The binder covers a patch of human Rho GTPase-activating protein 6 (ARHGAP6) where a loop of mostly small residues meets helices bearing lysines and arginines. It is an antibody Fv, followed here through a ranked series of variants. All structures and binding effects come from computation, and none has been measured.

Target sequence: LSLNPIYRQVPRLVDSCCQHLEKHGLQTVGIFRVGSSKKRVRQLREEFDRGIDVSLEEEHSVHDVAALLKEFLRDMPDPLLTRELYTAFINTLLLEPEEQLGTLQLLIYLLPPCNCDTLHRLLQFLSIVARHADDNISKDGQEVTGNKMTSLNLATIFGPNLLHKQKSSDKEFSVQSSARAEESTAIIAVVQKMIENYEALF

Starting antibody: VH: EVQLVQSGAEVKKPGESLKISCKGSGYSFTSSWIGWVRQMPGKGLEWMGIIWPGDSWTFYSPSFQGQVTISADKSISTAYLQWSSLKASDTAMYYCARTSYDIWEFYWFDYWGQGTLVTVSS VL: QSVLTQPPSVSGAPGQRVTISCTGSSSNIGANYDVHWYQQLPGTAPKLLIYGNSNRPSGVPDRFSGSKSGTSASLAITGLQSEDEADYYCQSYDDSLQAYVFGGGTKLTVL

Predicted structure:
């Protein structure tokens, strides 16, 4: 937990989306998997891109905010984990299990500082979402529905957006990207490990 | 070209089990949602649930939760709808349909199978 | 019974304009979830007609159009033709059910 945000280089869009979803989206079944309004998401993205002071409030749908976050990560010119380190990241899976976390920690250290800070914020958020995946009982004895999004499910969605060899065209982003999803078993495993071990990596 | 081919019509008795199939081709099976839709005779469409074959994540309509099992075998690009014990009220046409995958995760069905008629009678 | 209400039937003569309504509530269309439309010709599987409120997939003529306002959506068909005789279904997501839902369907008869 940072008490000094001037020393963190996290894009406003990312931090705003994570804050909104931590506040309003943790009990939403299928968060990141339910569709949203392309029109509203495009409008929000344009406001953030212009540097307009955007405040995400209760009236903003959690599904729109989830889509905005995914779109931002997908559209980055270089993926968050970088093309340069792609092979290094996926090759961590070839190491003995006990060496994998230390190697991931080293690779994260090699990221540009803003990428590292952004990844830190994102993984913190995703770990929180995963902890709310299962149903539970509130203090009042009321049944509380979990969001059904485990670490594996989140890695399935976020993995290809964070780590890939080639940026796809806009058309490919709007059409189902089957090759990315098929190819990304290793990517998904790496990102799943990062979500599950977030605190050890930072 | 995208195709969804469903297994043939079934005539069953109450109490019997059944597993019907939907084979996808012409696209990456693990990168699209497959949904199941029931249409009772003379009635409208009912959303039953969906599966992401890549990680087997399923999401059921409350009306169908616990009534059927949706599954997939990605090695043969096939999704399944399964009953452990059929009832006469399960008599219906069952469609599988593919969702268009987008970053918005919409569940509109862009391609549909031809349907599997299931008749359950004594 | 669906949370999305459509008229059971509508009719029109060839060349005319008809509209089919899809009325929801604050938990679905009114929560700004998109509406999709499907056409089901007699004896056939449904076919995607409109997605994301107003977008036409390739192969769907521009005489089909969709719109959404408030808690309702509308499918408009201009230049009505005999092959348009079919059942039409709207679809959206409902926050209260936490499920995708179809409307009850509308039978279009071409006179």
């Amino acid at each position: 937990l940072s008490l000094n945000p001037i020393y963190r280089q996290v894009p406003r869009l990312v931090d705003s989306c994570c804050q909104h979803l931590e506040k309003h989206g943790l009990q939403t079944v299928g968060i990141f998997r339910v569709g949203s309004s392309k029109k509203r998401v495009r409008q929000l993205r344009e406001e953030f891109d212009r540097g307009i002071d955007v405040s995400l409030e209760e009236e903003h749908s959690v599904h729109d905010v989830a889509a905005l976050l995914k779109e931002f990560l997908r559209d980055m010119p270089d993926p968050l984990l970088t093309r340069e380190l792609y092979t290094a990241f996926i090759n961590t899976l070839l190491l003995e299990p006990e060496e994998q976390l230390g190697t991931l920690q080293l690779l994260i250290y090699l990221l540009p500082p803003c990428n590292c800070d952004t990844l830190h914020r994102l993984l913190q958020f995703l770990s929180i979402v995963a902890r709310h995946a299962d149903d539970n009982i509130s203090k009042d004895g009321q049944e509380v529905t979990g969001n059904k999004m485990t670490s594996l499910n989140l890695a399935t969605i976020f993995g290809p957006n964070l780590l890939h060899k080639q940026k796809s065209s806009d058309k490919e982003f709007s059409v189902q990207s089957s090759a990315r999803a098929e190819e990304s078993t290793a990517i998904i495993a790496v990102v799943q490990k990062m979500i599950e071990n977030y605190e050890a990596l930072f | 070209e995208v195709q969804l081919v469903q297994s043939g019509a079934e005539v069953k008795k109450p109490g019997e089990s059944l597993k019907i199939s939907c084979k996808g081709s012409g696209y990456s099976f693990t990168s699209s949602w497959i949904g199941w839709v029931r249409q009772m005779p003379g009635k409208g469409l009912e959303w039953m649930g969906i599966i992401w074959p890549g990680d087997s994540w399923t999401f059921y309509s409350p009306s169908f939760q616990g009534q059927v099992t949706i599954s997939a075998d990605k090695s043969i690009s096939t999704a399944y709808l399964q009953w452990s014990s059929l009832k006469a009220s399960d008599t219906a046409m069952y469609y599988c349909a593919r969702t268009s995958y987008d970053i918005w995760e919409f569940y509109w069905f862009d391609y549909w199978g031809q349907g599997t008629l299931v008749t359950v009678s004594s | 019974q669906s949370v999305l209400t459509q008229p059971p039937s509508v009719s029109g003569a060839p060349g005319q304009r008809v509209t089919i309504s899809c009325t929801g509530s604050s938990s679905n269309i009114g929560a700004n979830y998109d509406v999709h439309w499907y056409q089901q010709l007699p004896g056939t599987a449904p076919k995607l007609l409109i997605y994301g409120n107003s977008n036409r997939p390739s192969g769907v003529p521009d005489r089909f159009s969709g719109s959404k306002s408030g808690t309702s959506a509308s499918l408009a068909i201009t230049g009505l033709q005999s092959e348009d005789e079919a059942d039409y279904y709207c679809q959206s997501y409902d926050d209260s059910l936490q499920a995708y839902v179809f409307g009850g369907g509308t039978k279009l008869t071409v006179l």

Heavy- and light-chain residues carry the prefixes H: and L:, target residues carry none, and numbering is sequential along each chain. Every variant is made from, and compared with, the best design so far, called the parent.

Q: H:Phe59 rests against Val29, while L:Asp34 grazes Ser37 and Lys38. What does H:Phe59Val/L:Asp34Tyr do?

A: The modelled interface deteriorates sharply, and the antibody cannot be placed reliably. Lost aromatic packing or lost negative charge near Lys38 could be responsible. The starting design remains the parent.

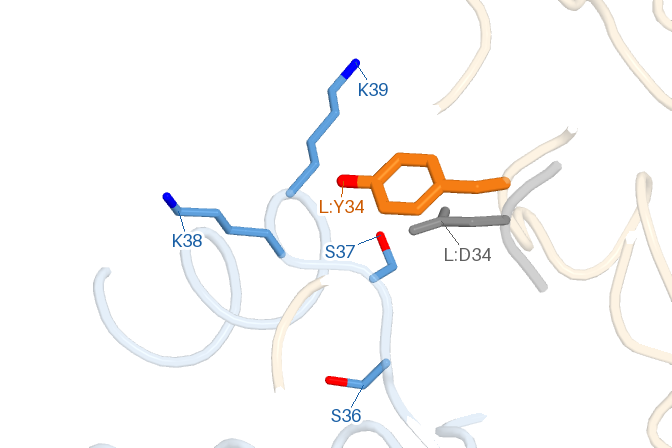
L:Asp34Tyr near Ser37 and Lys38, with the old side chain gray, the new one orange and target residues blue. Each close-up shows one of several predicted models, with close polar atoms joined by dashes; the discussion ignores those that don't recur across predictions.

Q: H:Trp52 lies against Arg33, and H:Phe106 against Gly35 and Ser36. How does H:Trp52Tyr/H:Phe106His fare?

A: Predicted affinity is much higher, and this becomes the parent. In a shifted pose, H:Tyr52 meets Thr156, while H:His106 touches Lys38 and hydrogen-bonds to the Ser36 backbone. A polar ring may suit exposed backbone better than phenylalanine does, though neither mutation is tested alone.

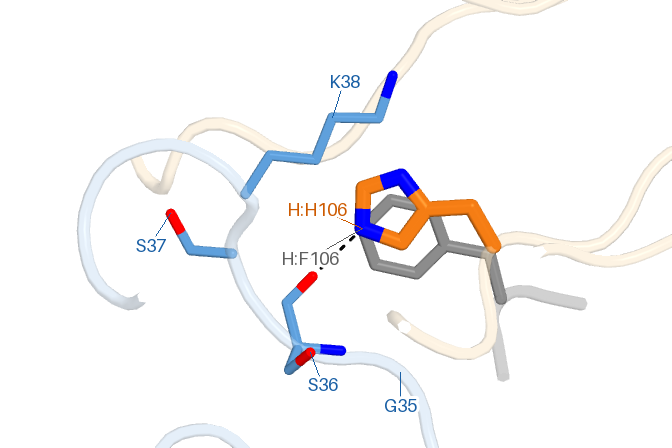
H:Phe106His beside Gly35, Ser36 and Lys38.

Q: H:Trp57 contacts Gly30, Arg33, Met149 and Asn153, and hydrogen-bonds to the Lys148 backbone. What follows from H:Trp57Ser?

A: It is expected to hurt badly and is dropped. Serine hydrogen-bonds to Arg33, but the pose moves and the ring's packing disappears. So small a side chain probably cannot span this surface.

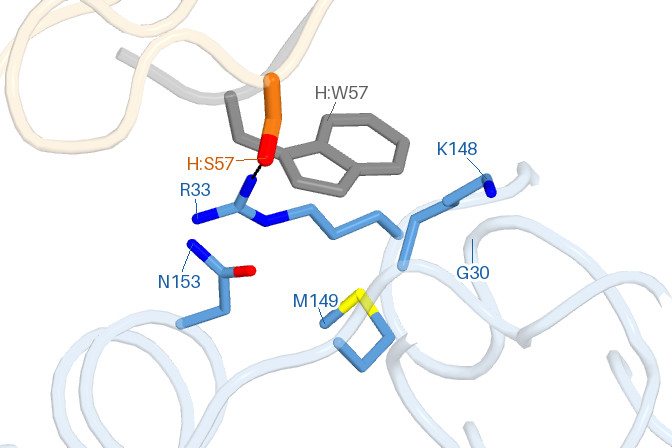
H:Trp57Ser among Arg33, Lys148 and Met149.

Q: In CDR-H3, H:Trp104 leans on Lys38 and Val41 while its backbone hydrogen-bonds with Ser36. What about H:Trp104Phe?

A: The mutation is predicted to be neutral, so the parent stays. Phenylalanine keeps those contacts despite a shift in pose, suggesting that they do not require tryptophan's larger ring system.

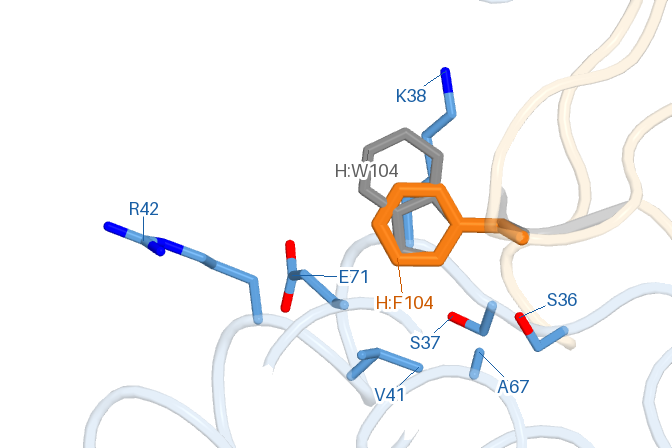
H:Trp104Phe with Ser36, Lys38 and Val41.

Q: Back in CDR-H2, where H:Trp57 reaches from Arg33 to Lys148 and Met149, what is the effect of H:Trp57Tyr?

A: The modelled interface improves slightly, and the mutation is kept. Tyrosine still lies against Arg33 and Met149 but lacks the bond to Lys148. Together with the serine result, this suggests that aromatic packing matters here, although the contacts do not explain tyrosine's edge.

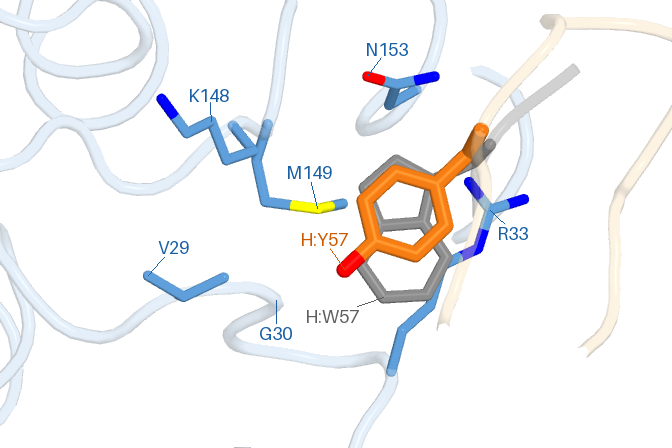
H:Trp57Tyr among Arg33, Lys148 and Met149.

Q: H:Glu105 lies along Phe32, Arg33 and Val34 and forms a salt bridge with Lys70, whereas L:Gln98 has no consistent partner. How does H:Glu105Thr/L:Gln98Trp compare?

A: It is predicted to be strongly deleterious and is discarded. No dependable pose emerges. Losing the salt bridge is a plausible cause, but the bulky tryptophan may also contribute.

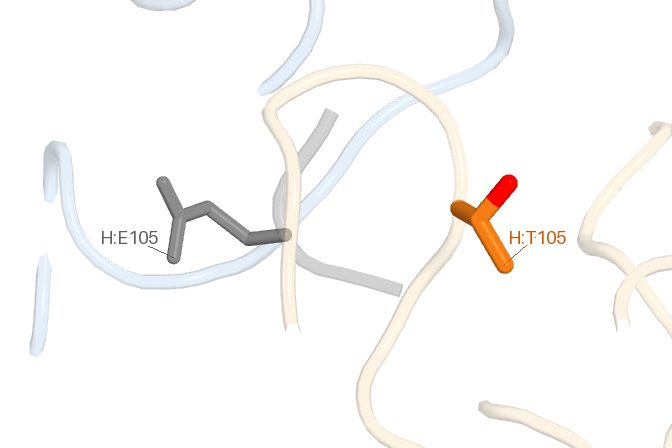
H:Glu105Thr, with the old binder overlaid on the new pose and no target residue near enough to draw.

Q: L:Asn32 touches Lys39, and L:Gln98 is still unengaged. What happens with L:Asn32Gly/L:Gln98Tyr?

A: Predicted affinity is slightly higher, and both mutations carry forward. L:Gly32 makes a backbone-to-backbone hydrogen bond with Lys38, L:Tyr98 brushes His63, and elsewhere H:Tyr101 engages Gln176. Glycine's flexibility may let CDR-L1 settle closer, though its share is unknown.

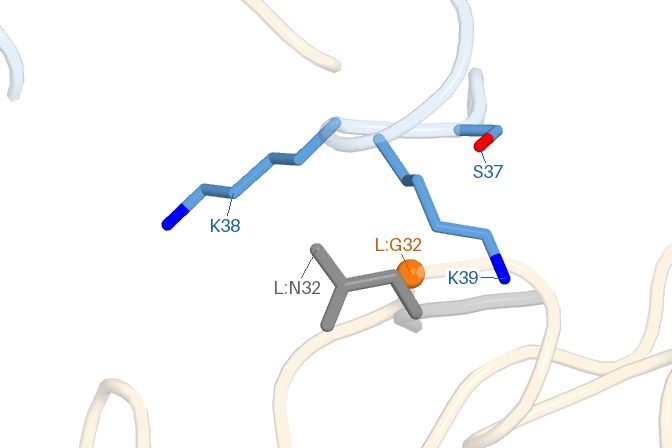
L:Asn32Gly beside Ser37, Lys38 and Lys39.

Q: H:Trp104 covers Lys38 and Val41, L:Gly32 bonds to the Lys38 backbone, and L:Tyr93 sits against Gly35. Where does H:Trp104His/L:Gly32Tyr/L:Tyr93Asn land?

A: Predicted affinity is essentially unchanged, and the parent stands. H:His104 retains Ser36, Lys38 and Val41 as partners, L:Tyr32 trades the backbone bond for contact with Lys39, and L:Asn93 only skims Gly35. Small gains and losses may cancel.

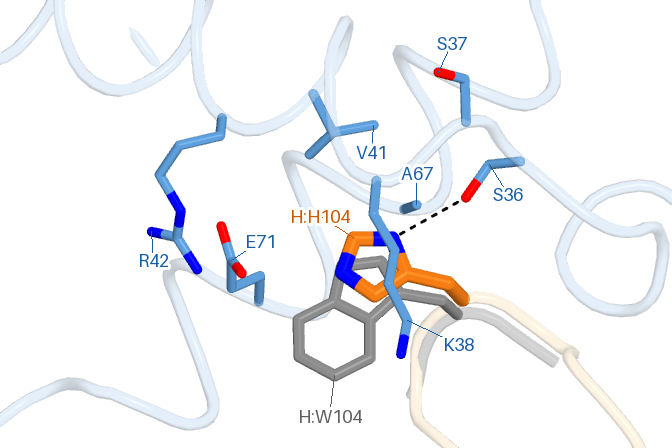
H:Trp104His with Ser36, Lys38 and Val41.

Q: Lys38 both touches H:Trp104 and forms a salt bridge with L:Asp34, while L:Tyr98 just reaches His63. What comes of H:Trp104Leu/L:Asp34Glu/L:Tyr98His?

A: The modelled interface deteriorates, so none is kept. Leucine preserves the tryptophan's contacts, L:Glu34 pairs with Lys38 and Lys171, and L:His98 finds no lasting partner. These contacts do not readily explain the decline.

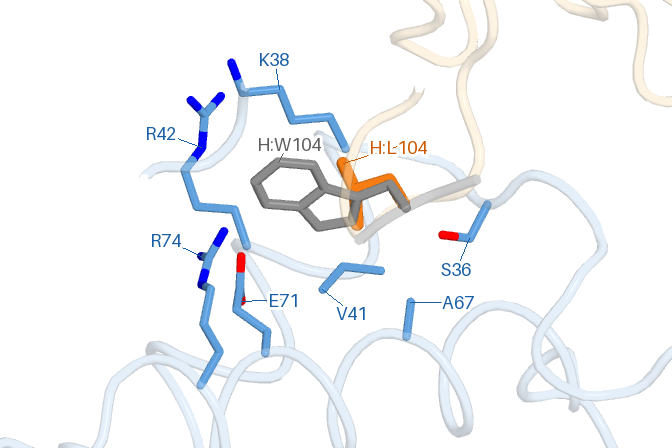
H:Trp104Leu with Ser36, Lys38 and Val41.

Q: H:Asp55 forms a salt bridge with Arg33 and a hydrogen bond with Asn153, H:Ile103 lies against Lys70 and Arg74, and L:Asp95 pairs with Arg40. What does H:Asp55Leu/H:Ile103Gln/L:Asp95Tyr bring?

A: Predicted affinity is far lower, with no trustworthy pose, and the variant is set aside. Removing acidic partners from arginines is probably costly, but that effect cannot be separated from replacing the isoleucine.

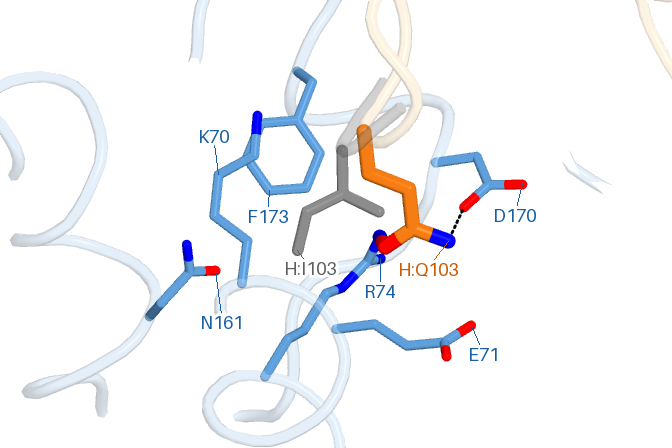
H:Ile103Gln near Lys70, Glu71 and Arg74.

Q: H:Ser32 and H:Phe59 make only glancing contact with Ser178 and Arg33, respectively, and H:Trp104 remains on Lys38 and Val41. How does H:Ser32Tyr/H:Phe59Arg/H:Trp104Tyr perform?

A: The combination is expected to help and becomes the parent. H:Tyr32 reaches Gln176, while H:Arg59 touches Val34 and hydrogen-bonds to the Arg33 backbone. H:Tyr104 keeps the earlier contacts and adds packing and a hydrogen bond with Glu71. Better-placed hydrogen-bond donors may explain the gain, but the credit belongs to the set.

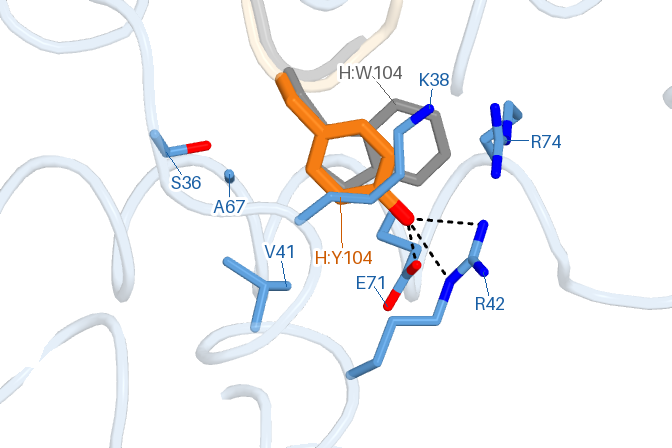
H:Trp104Tyr with Lys38, Val41 and Glu71.

Q: H:Ser100 has no regular contact with the target. What changes with H:Ser100Gln?

A: Very little: it is predicted to be neutral and is not adopted. Glutamine reaches Gln176, but H:Ile103 and H:Tyr104 lose their packing against Glu71, perhaps offsetting that contact.

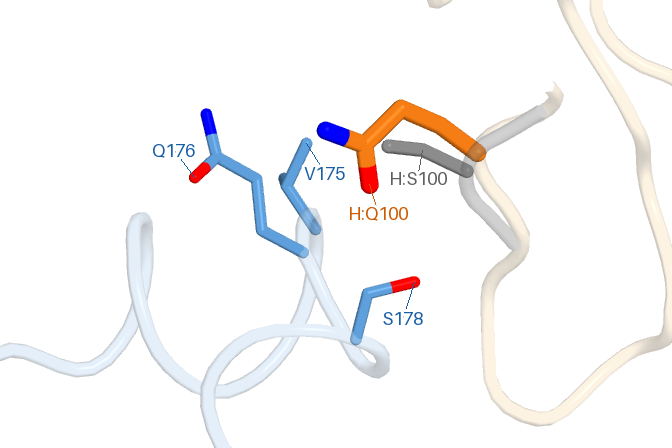
H:Ser100Gln near Val175, Gln176 and Ser178.

Q: The L:Ala31 backbone hydrogen-bonds to Ser37, and L:Tyr93 rests on Gly35. What is the result of L:Ala31Tyr/L:Tyr93Thr?

A: The modelled interface holds roughly level, leaving the parent in place. The pose shifts, the L:Tyr31 backbone bonds to Arg40, and L:Thr93 disengages. New heavy-chain contacts with Glu182 may compensate.

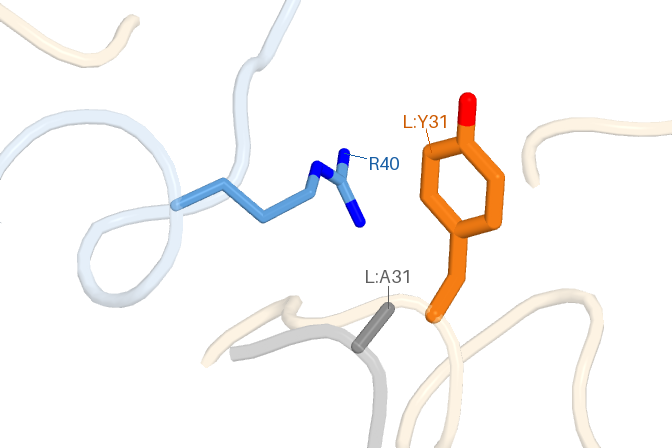
L:Ala31Tyr beside Arg40.

Q: H:Tyr104 engages Ser36, Lys38, Val41 and Glu71, while L:Tyr100 lightly touches Gly35. How does H:Tyr104Thr/L:Tyr100His turn out?

A: The pair is predicted to be highly deleterious and is rejected. H:Thr104 touches only Glu71, and L:His100 makes no stable contact. A short, branched threonine probably cannot fill the ring's space, although the light-chain mutation may share the blame.

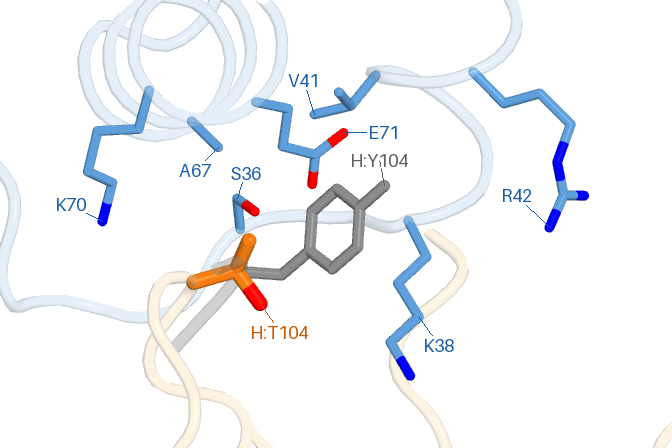
H:Tyr104Thr with Ser36, Lys38, Val41 and Glu71.

The best design overall carries H:Ser32Tyr/H:Trp52Tyr/H:Trp57Tyr/H:Phe59Arg/H:Trp104Tyr/H:Phe106His and L:Asn32Gly/L:Gln98Tyr. Its predicted affinity is far higher than that of the start, and its interface is modelled with confidence.

Final antibody: VH: EVQLVQSGAEVKKPGESLKISCKGSGYSFTSYWIGWVRQMPGKGLEWMGIIYPGDSYTRYSPSFQGQVTISADKSISTAYLQWSSLKASDTAMYYCARTSYDIYEHYWFDYWGQGTLVTVSS VL: QSVLTQPPSVSGAPGQRVTISCTGSSSNIGAGYDVHWYQQLPGTAPKLLIYGNSNRPSGVPDRFSGSKSGTSASLAITGLQSEDEADYYCQSYDDSLYAYVFGGGTKLTVL

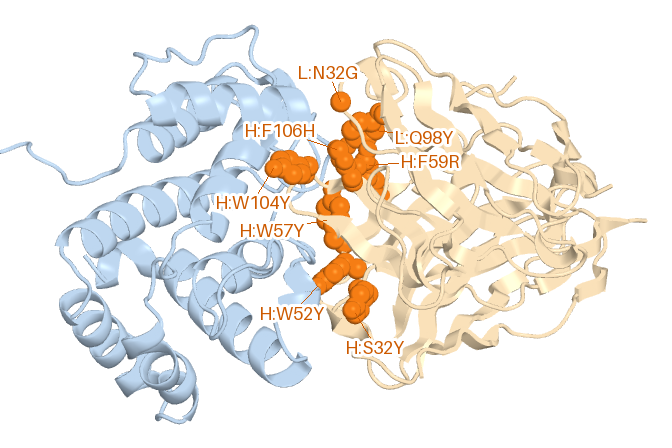
The whole final complex, with the target pale blue, the binder pale orange and side chains that differ from the start as orange spheres.

The predictions favor a binder that follows the target from Arg33 to Lys38 and offers hydrogen bonds to its backbone, as H:Arg59, H:Tyr104, H:His106 and L:Gly32 do. They also favor acidic partners for the basic residues: H:Asp55 for Arg33, H:Glu105 for Lys70 and L:Asp34 for Lys38.

Packing appears to call for an aromatic ring at H:57, with tyrosine slightly ahead of tryptophan. A ring also suits H:104, where several are tolerated and tyrosine can bond to Glu71. H:Tyr52 and H:His106 are worth keeping together, since they bring the largest predicted gain, while L:93 seems more forgiving.

The predictions argue against short side chains at H:57 and H:104 and against removing the acidic partners. Only the warning at H:57 rests on a single mutation; the others are inferred from combinations.